Engineer: The target is an RNA methyltransferase from Rickettsia: MSRNQKHPGSKDLSMPIIILVEPQMGENIGATARAMKNFNASELRIVTPRDGWPNKQARSVAVSAIDIIDDAKIYDSLEASIEDIDYLYATTVASRNINKDYVLSENLSQDCPAGLKVGIMFGRENCGLQNREITYAHKIININTGDFNSLNIAQSVIIICYELRQFGIRDKKK

The starting minibinder is: MSRRPRTEAERRAVDREVGRMLVAILKEFGNDPGNDLDDALRTLIRRTEDPDVREELEELLRR

This is the structural model for those sequences.
Amino acid sequence: MSRNQKHPGSKDLSMPIIILVEPQMGENIGATARAMKNFNASELRIVTPRDGWPNKQARSVAVSAIDIIDDAKIYDSLEASIEDIDYLYATTVASRNINKDYVLSENLSQDCPAGLKVGIMFGRENCGLQNREITYAHKIININTGDFNSLNIAQSVIIICYELRQFGIRDKKK
Amino acid sequence: MSRRPRTEAERRAVDREVGRMLVAILKEFGNDPGNDLDDALRTLIRRTEDPDVREELEELLRR
């Protein structure tokens, strides 16, 4: 059955769908798109952006990633944005009193289920995700040692995409 | 350049170190609008003394 070489290698690691929940600054959205483009992550979903959509600043900052901004999917609710997600991660800035499994970003590549549609949601610049929103996730990602407060949204996307792209990089090297 | 293929454990160790270095350098950059991935990688390549880490950073930059 596994004699078909194309099957295991024809679907390289699928990069996650990046979901921004109520992002406030267009600059952060544009920088997120640039980070995604660097790692061949292509699908951006945005839930109720504060300044509305289209966002001129997001498009301007996106530069070479303008296609990600132009193709971004806009949602009126978190529930709509994750309806087709098979496995959802939430990101948090600090430890929360929430009874839910955690994974350090450095272990994300081993944790992430292969062959599923994976989403990763990022919260508002100032207050992150609400506890109610985190409840929808299967797991919570802590970046590095859990000190999320010193990274902006786009930087967090860089780290997470890097950790998840490791499977694709290793497969190509072999 | 490594003369033999790294083991899976060695590869994972290098990848973890690169990941930690990226977090550290991005924290240094803060909210500077010029802090993109390529700038972070170039800075780390200049700073690292580990040839295996440098090789992985250089490959990441070439993607």
């Amino acid at each position: 059955m596994s004699r078909n070489q194309k099957h295991p290698g024809s679907k390289d690691l699928s990069m996650p769908i990046i979901i921004l929940v109520e992002p406030q600054m267009g600059e952060n959205i544009g920088a997120t798109a640039r980070a995604m483009k660097n790692f061949n992550a292509s699908e951006l979903r945005i839930v109720t952006p504060r300044d509305g959509w289209p966002n001129k600043q997001a498009r301007s900052v996106a530069v070479s990633a303008i296609d990600i901004i132009d193709d971004a999917k806009i949602y009126d609710s978190l529930e709509a944005s994750i309806e087709d997600i098979d496995y959802l991660y939430a990101t948090t800035v600090a430890s929360r009193n929430i009874n839910k499994d955690y994974v350090l970003s450095e272990n994300l590549s081993q944790d992430c289920p292969a062959g599923l549609k994976v989403g990763i949601m990022f919260g508002r610049e100032n207050c992150g995700l609400q506890n109610r929103e985190i409840t929808y996730a299967h797991k919570i990602i802590n970046i590095n040692t859990g000190d999320f407060n010193s990274l902006n949204i786009a930087q967090s996307v860089i780290i997470i995409c890097y950790e998840l792209r490791q499977f694709g990089i290793r497969d190509k090297k072999k | 350049m490594s003369r033999r293929p790294r083991t899976e454990a060695e590869r994972r160790a290098v990848d973890r170190e690169v990941g930690r270095m990226l977090v550290a350098i991005l924290k240094e950059f803060g909210n500077d609008p010029g802090n993109d991935l390529d700038d972070a990688l170039r800075t780390l390549i200049r700073r690292t003394e580990d040839p295996d880490v440098r090789e992985e950073l250089e490959e990441l930059l070439r993607r």

Analyst: All structures and binding effects here are computed predictions, not laboratory measurements.

Engineer: Suppose the binder gets p.Asn35Val. What happens to binding?

Analyst: Predicted binding increases, and this variant becomes the reference. Neither side chain at this loop position holds a steady contact with the target, and binder Arg16 loses its hydrogen bond to target Asn107, so the contacts don't explain the gain.

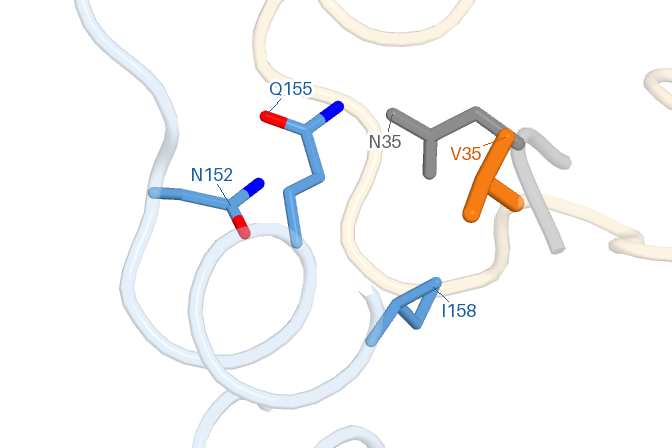
Binder p.Asn35Val with target Asn152, Gln155 and Ile158, showing the old side chain in gray, the new in orange and target residues in blue. These views use one predicted model apiece and draw its polar contacts as dashes; the text counts only contacts that most of the models share.

Engineer: Explain what p.Leu26Ser does to binding.

Analyst: It severely impairs predicted binding. In the binder's first helix, Leu26 rests against target Gln155, Ile158 and Ile159, and its backbone hydrogen-bonds to that glutamine. With serine, no reliable bound arrangement emerges. A small polar side chain probably cannot cover this largely hydrophobic patch.

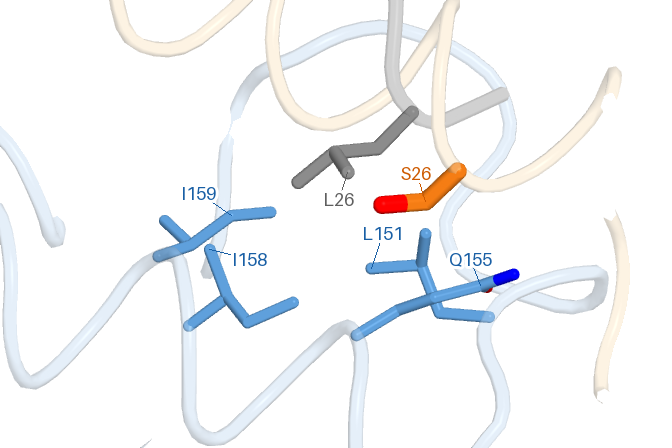
Binder p.Leu26Ser with target Leu151, Gln155, Ile158 and Ile159.

Engineer: Do p.Lys27Leu and p.Leu37Thr together leave affinity intact?

Analyst: No, predicted affinity drops sharply. Binder Lys27, in the first helix, lies against target Leu151, while binder Leu37, in the second, meets target Asn38 and Phe39. The variant cannot be placed with confidence, and either change could be responsible.

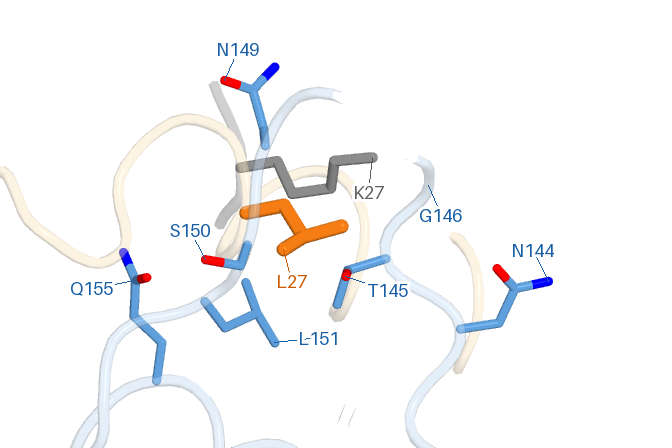
Binder p.Lys27Leu, laid onto the earlier design's pose, with target Thr145, Leu151 and Gln155.

Engineer: p.Val35Gly: keep or toss, binding-wise?

Analyst: Toss; modelled binding is far worse. Neither residue steadily touches the target, but binder Gly30 loses its backbone hydrogen bond to target Gln155. Glycine may leave the loop too flexible to hold that bond.

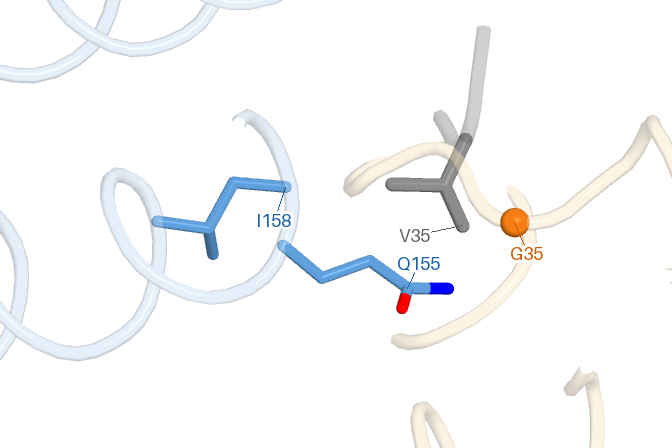
Binder p.Val35Gly with target Gln155 and Ile158.

Engineer: What do p.Asp15Glu and p.Arg20Asn do to affinity?

Analyst: They reduce predicted affinity. Both sit in the binder's first helix. Position 15 keeps its backbone hydrogen bond to target Tyr162, but its salt bridge moves from target Arg165 to Arg170. Binder position 20 has no lasting contact either way. The contacts offer no clear cause.

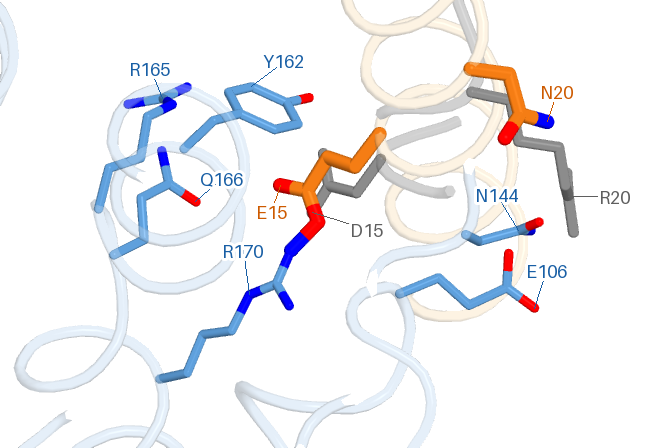
Binder p.Asp15Glu and p.Arg20Asn with target Glu106, Tyr162, Arg165 and Arg170.

Engineer: Tell me whether p.Leu22Tyr with p.Arg63Thr affects binding.

Analyst: It seems to: computed binding weakens greatly, leaving no dependable pose. In the reference, first-helix Leu22 leans on target Tyr162, and the binder's terminal Arg63 hydrogen-bonds to target Asn38. Tyrosine may be too bulky, or threonine too short, but this pair doesn't separate the two.

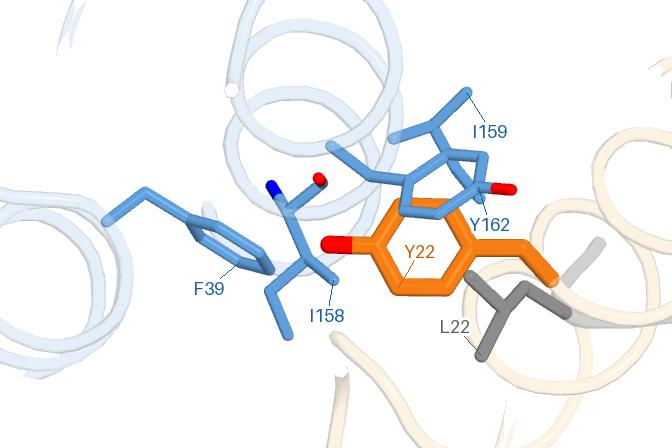
Binder p.Leu22Tyr, laid onto the earlier design's pose, with target Phe39, Ile158, Ile159 and Tyr162.

Engineer: If I introduce p.Leu37Ala, what happens to binding?

Analyst: Predicted binding decreases steeply. The binder's leucine sits against target Asn38 and Phe39, whereas alanine touches target Ile158 instead. As a lone change, this suggests that the second helix needs leucine's reach and hydrophobic bulk here.

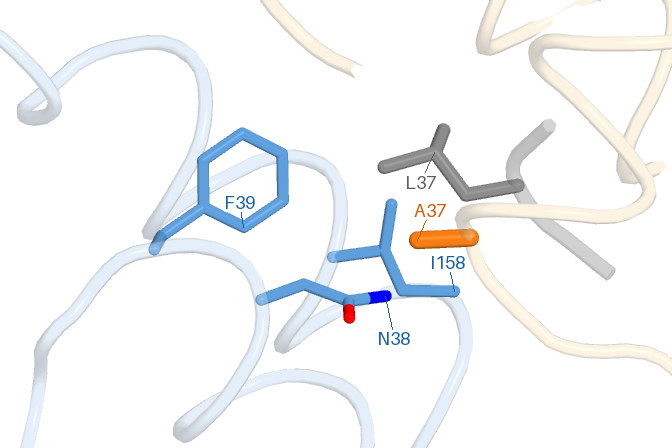
Binder p.Leu37Ala with target Asn38, Phe39 and Ile158.

Engineer: Explain what p.Asp15Arg and p.Phe29Met do to binding.

Analyst: They enhance predicted binding, and both enter the reference. Binder position 15 keeps its backbone bond to target Tyr162, but gives up the salt bridge to target Arg165 and brings a like charge near target Arg170. Binder position 29, late in the first helix, makes no steady contact before or after. The binder shifts, bringing its Val23 against target Leu151. That packing may help, though neither change can be credited alone.

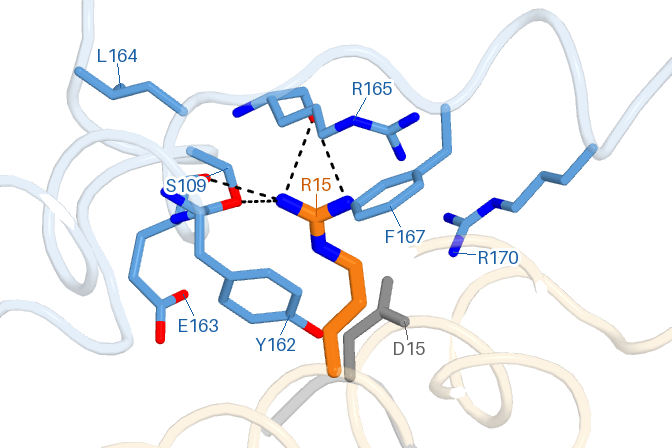
Binder p.Asp15Arg with target Tyr162, Glu163, Arg165 and Arg170.

Engineer: Do p.Leu22Lys and p.Leu60Met leave affinity intact?

Analyst: No, expected affinity falls a long way, and the binder's placement becomes uncertain. Both binder leucines touch target Tyr162, and Leu60, in the third helix, also meets target Phe39 and Arg165. Burying lysine's charge could be costly, though methionine may contribute too.

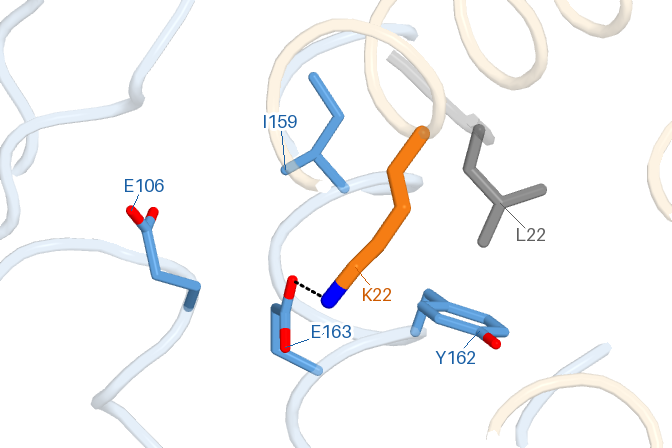
Binder p.Leu22Lys with target Glu106, Ile159, Tyr162 and Glu163.

Engineer: p.Leu37Gly with p.Glu59Tyr: keep or toss?

Analyst: Toss; predicted binding is much worse, with no convincing complex. Binder Glu59, in the third helix, only grazes target Arg165, while glycine removes the side chain that meets target Asn38 and Phe39. Given the alanine result, losing binder Leu37 is the likelier cause.

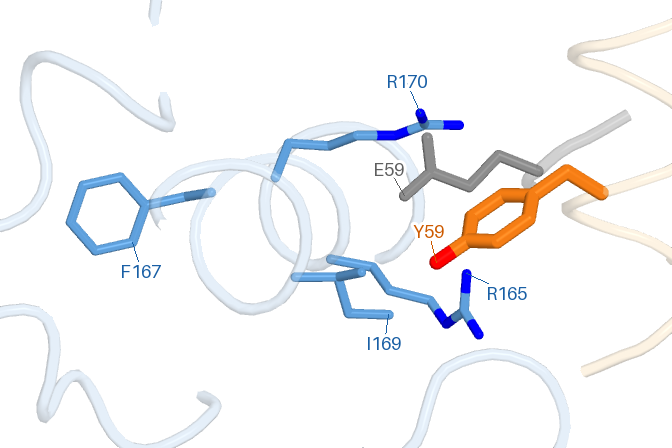
Binder p.Glu59Tyr with target Arg165, Phe167, Ile169 and Arg170.

Engineer: What do p.Arg11Tyr and p.Glu56Leu do to affinity?

Analyst: They raise predicted affinity, making this variant the reference. In the binder's first helix, Arg11 has no stable partner, but tyrosine hydrogen-bonds to target Gln166 and the Phe167 backbone, and lies against target Ile169 and Arg170. In the third helix, position 56 trades a hydrogen bond to target Tyr162 for packing against target Tyr162, Phe167 and Ile169.

The pose moves too: binder Pro5 reaches target Lys173 and binder Arg6 engages target Ile169, while binder Val23 leaves target Leu151. Covering the hydrophobic patch plausibly drives the gain, but each change's share is unknown.

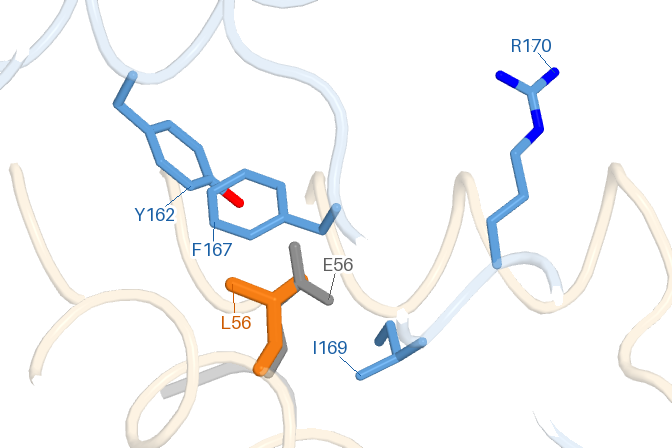
Binder p.Glu56Leu with target Tyr162, Phe167, Ile169 and Arg170.

Engineer: Tell me whether p.Arg3Glu with p.Arg15Phe affects binding.

Analyst: It seems to: modelled binding weakens. In the binder's opening loop, position 3 lets go of target Lys173 and Lys174. Binder Arg15 forms a salt bridge with target Glu163 and hydrogen-bonds to the target backbone at Tyr162, Glu163 and Arg165. Phenylalanine packs there and keeps its own backbone bond, but its ring cannot supply those polar links. The binder shifts, and its Pro5 and Arg6 lose their hold on target Lys173 and Ile169. New contacts with target His7, Pro8 and Asn107 apparently don't compensate.

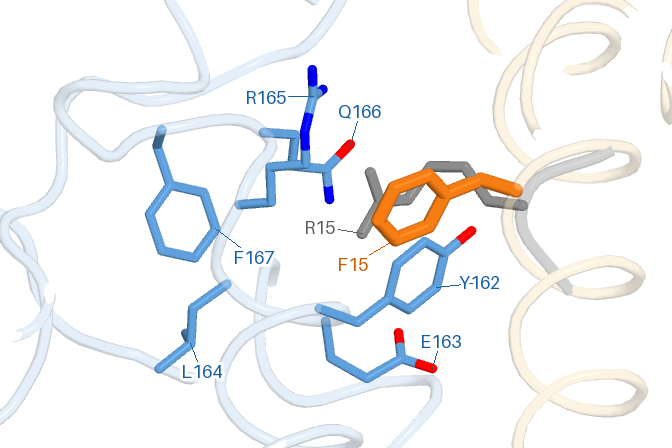
Binder p.Arg15Phe with target Tyr162, Glu163, Arg165 and Gln166.

Engineer: Suppose I introduce p.Arg15Met and p.Pro33Ala. What happens?

Analyst: Predicted binding decreases. Methionine stays against target Tyr162 but lacks arginine's polar network, and the same binder Pro5 and Arg6 contacts disappear. Binder Pro33, in a loop, rests on target Glu27, whereas alanine only brushes target Glu27 and Ala31. Either change could matter.

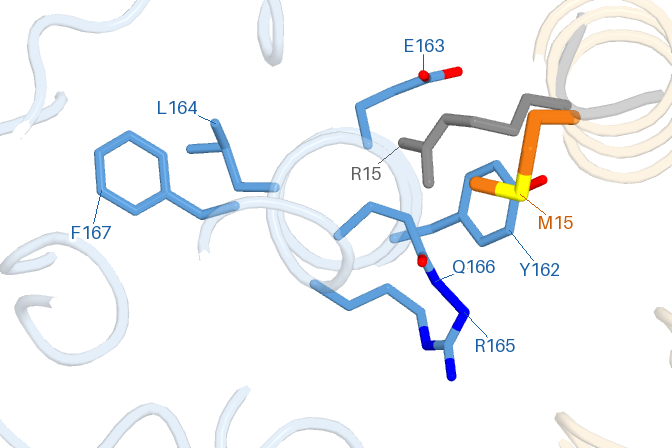
Binder p.Arg15Met with target Tyr162, Glu163, Arg165 and Phe167.

Engineer: Explain what p.Glu8Tyr and p.Gly19Val do to binding.

Analyst: They greatly impair computed binding. Both are in the binder's first helix. Position 8 swaps a salt bridge with target Arg170 for a hydrogen bond to target Gln110. Binder Gly19 skims the target, whereas valine presses against target Thr145, Ile159 and Tyr162. The pose shifts, binder Arg12 gains target Glu106 and Asn107, and binder Pro5 and Arg6 again lose contacts. Valine may push the helix out of place, though the lost salt bridge could also count.

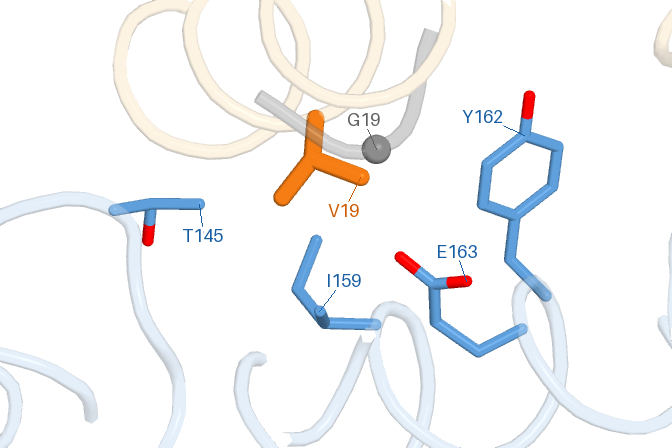
Binder p.Gly19Val with target Thr145, Ile159, Tyr162 and Glu163.

Engineer: Does p.Val35Thr leave affinity intact?

Analyst: Yes, predicted affinity is about the same, and the reference keeps valine. Binder Val35 now touches target Ile158, and threonine gives that up at little apparent cost. Both branch close to the backbone, unlike asparagine and glycine, so shaping the loop may matter more than the contact.

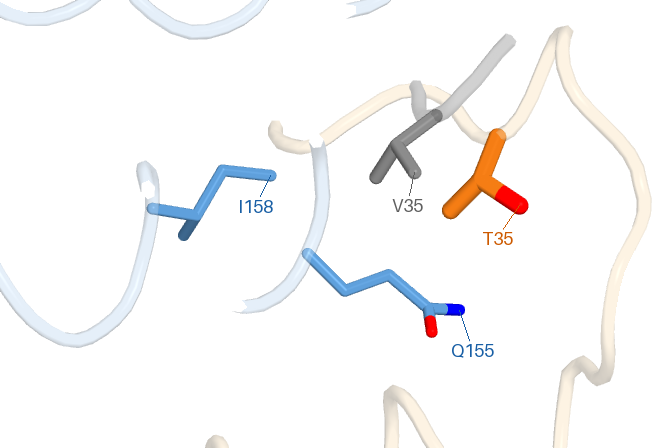
Binder p.Val35Thr with target Gln155 and Ile158.

Engineer: p.Gly19Asp with p.Leu56Asn: keep or toss?

Analyst: Toss; predicted binding worsens drastically. The aspartate meets target Ile159 but puts negative charge near target Glu163. The asparagine only brushes target Tyr162 and Gln166, forfeiting leucine's hydrophobic packing. The binder moves, gaining a backbone bond from its Val35 to target Arg34 while its Pro5 and Arg6 lose contacts. Crowding, repulsion and lost packing are all plausible causes.

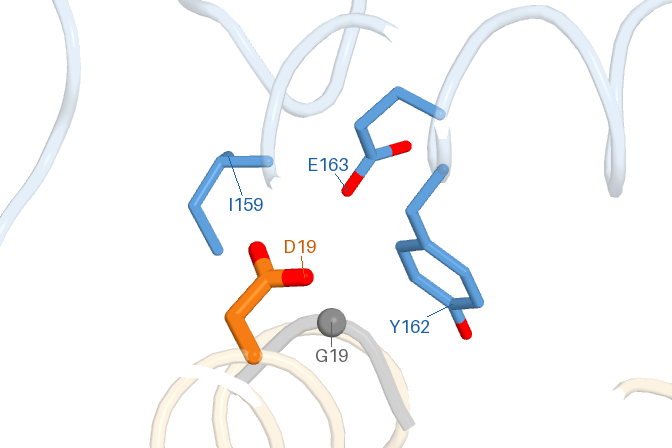
Binder p.Gly19Asp with target Ile159, Tyr162 and Glu163.

Engineer: What do p.Arg15Ile and p.Pro33Asn do to affinity?

Analyst: They reduce expected affinity. Isoleucine lies against target Tyr162 and Gln166 without arginine's salt bridge, and asparagine makes only glancing contact around target Glu27. Binder Arg6 also loses target Ile169, and binder Glu8 loses target Arg170. This again suggests that arginine's polar links matter, although the proline is replaced too.

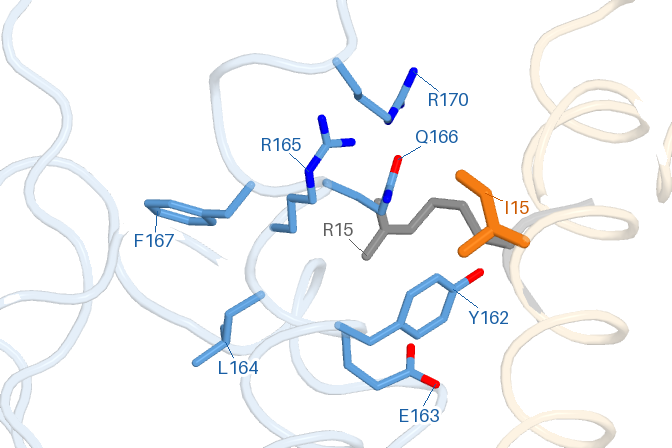
Binder p.Arg15Ile with target Tyr162, Glu163, Gln166 and Arg170.

Engineer: Tell me whether p.Arg63Gln affects binding.

Analyst: It seems to: predicted binding weakens. Binder Arg63 lies along target Asn38, hydrogen-bonding to its side chain and backbone. Glutamine scarcely reaches target Asn38 and Arg165, and binder Val35 slips off target Ile158. Arginine's length and hydrogen-bond donors probably secure this end of the binder.

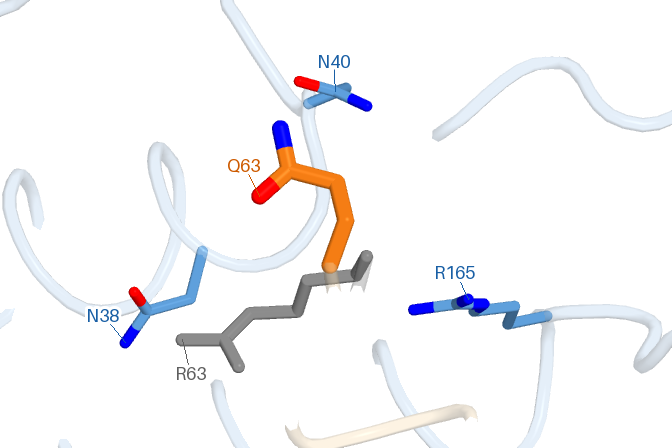
Binder p.Arg63Gln with target Asn38, Asn40 and Arg165.

Engineer: Which design comes out best overall?

Analyst: The one carrying p.Arg11Tyr, p.Asp15Arg, p.Phe29Met, p.Asn35Val and p.Glu56Leu. It is predicted to bind far better than the start, with a confidently modelled interface. Its sequence is: MSRRPRTEAEYRAVRREVGRMLVAILKEMGNDPGVDLDDALRTLIRRTEDPDVRELLEELLRR

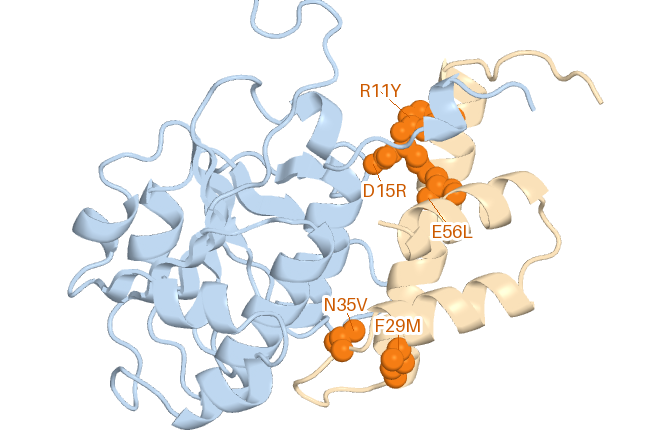
The whole final complex, with the target pale blue, the binder pale orange and side chains that differ from the start as orange spheres.

Engineer: So what does this target want from a binder?

Analyst: The predictions favor hydrophobic coverage with polar anchors around it. Binder Leu26 covers target Ile158 and Ile159, and binder Leu37 meets target Asn38 and Phe39; single changes support both. Paired changes suggest keeping binder Leu22, Leu56 and Leu60 around target Tyr162, and binder Tyr11 against target Ile169.

For anchors, they favor binder Arg63 at target Asn38 and, on paired evidence, binder Arg15 at target Glu163 and the nearby backbone. Binder position 35 suits valine or threonine, and position 19 seems best left as glycine. They argue against shrinking the interface leucines or making them polar, replacing Arg15 with a hydrophobic residue, putting glycine at 35, or adding bulk or negative charge at 19.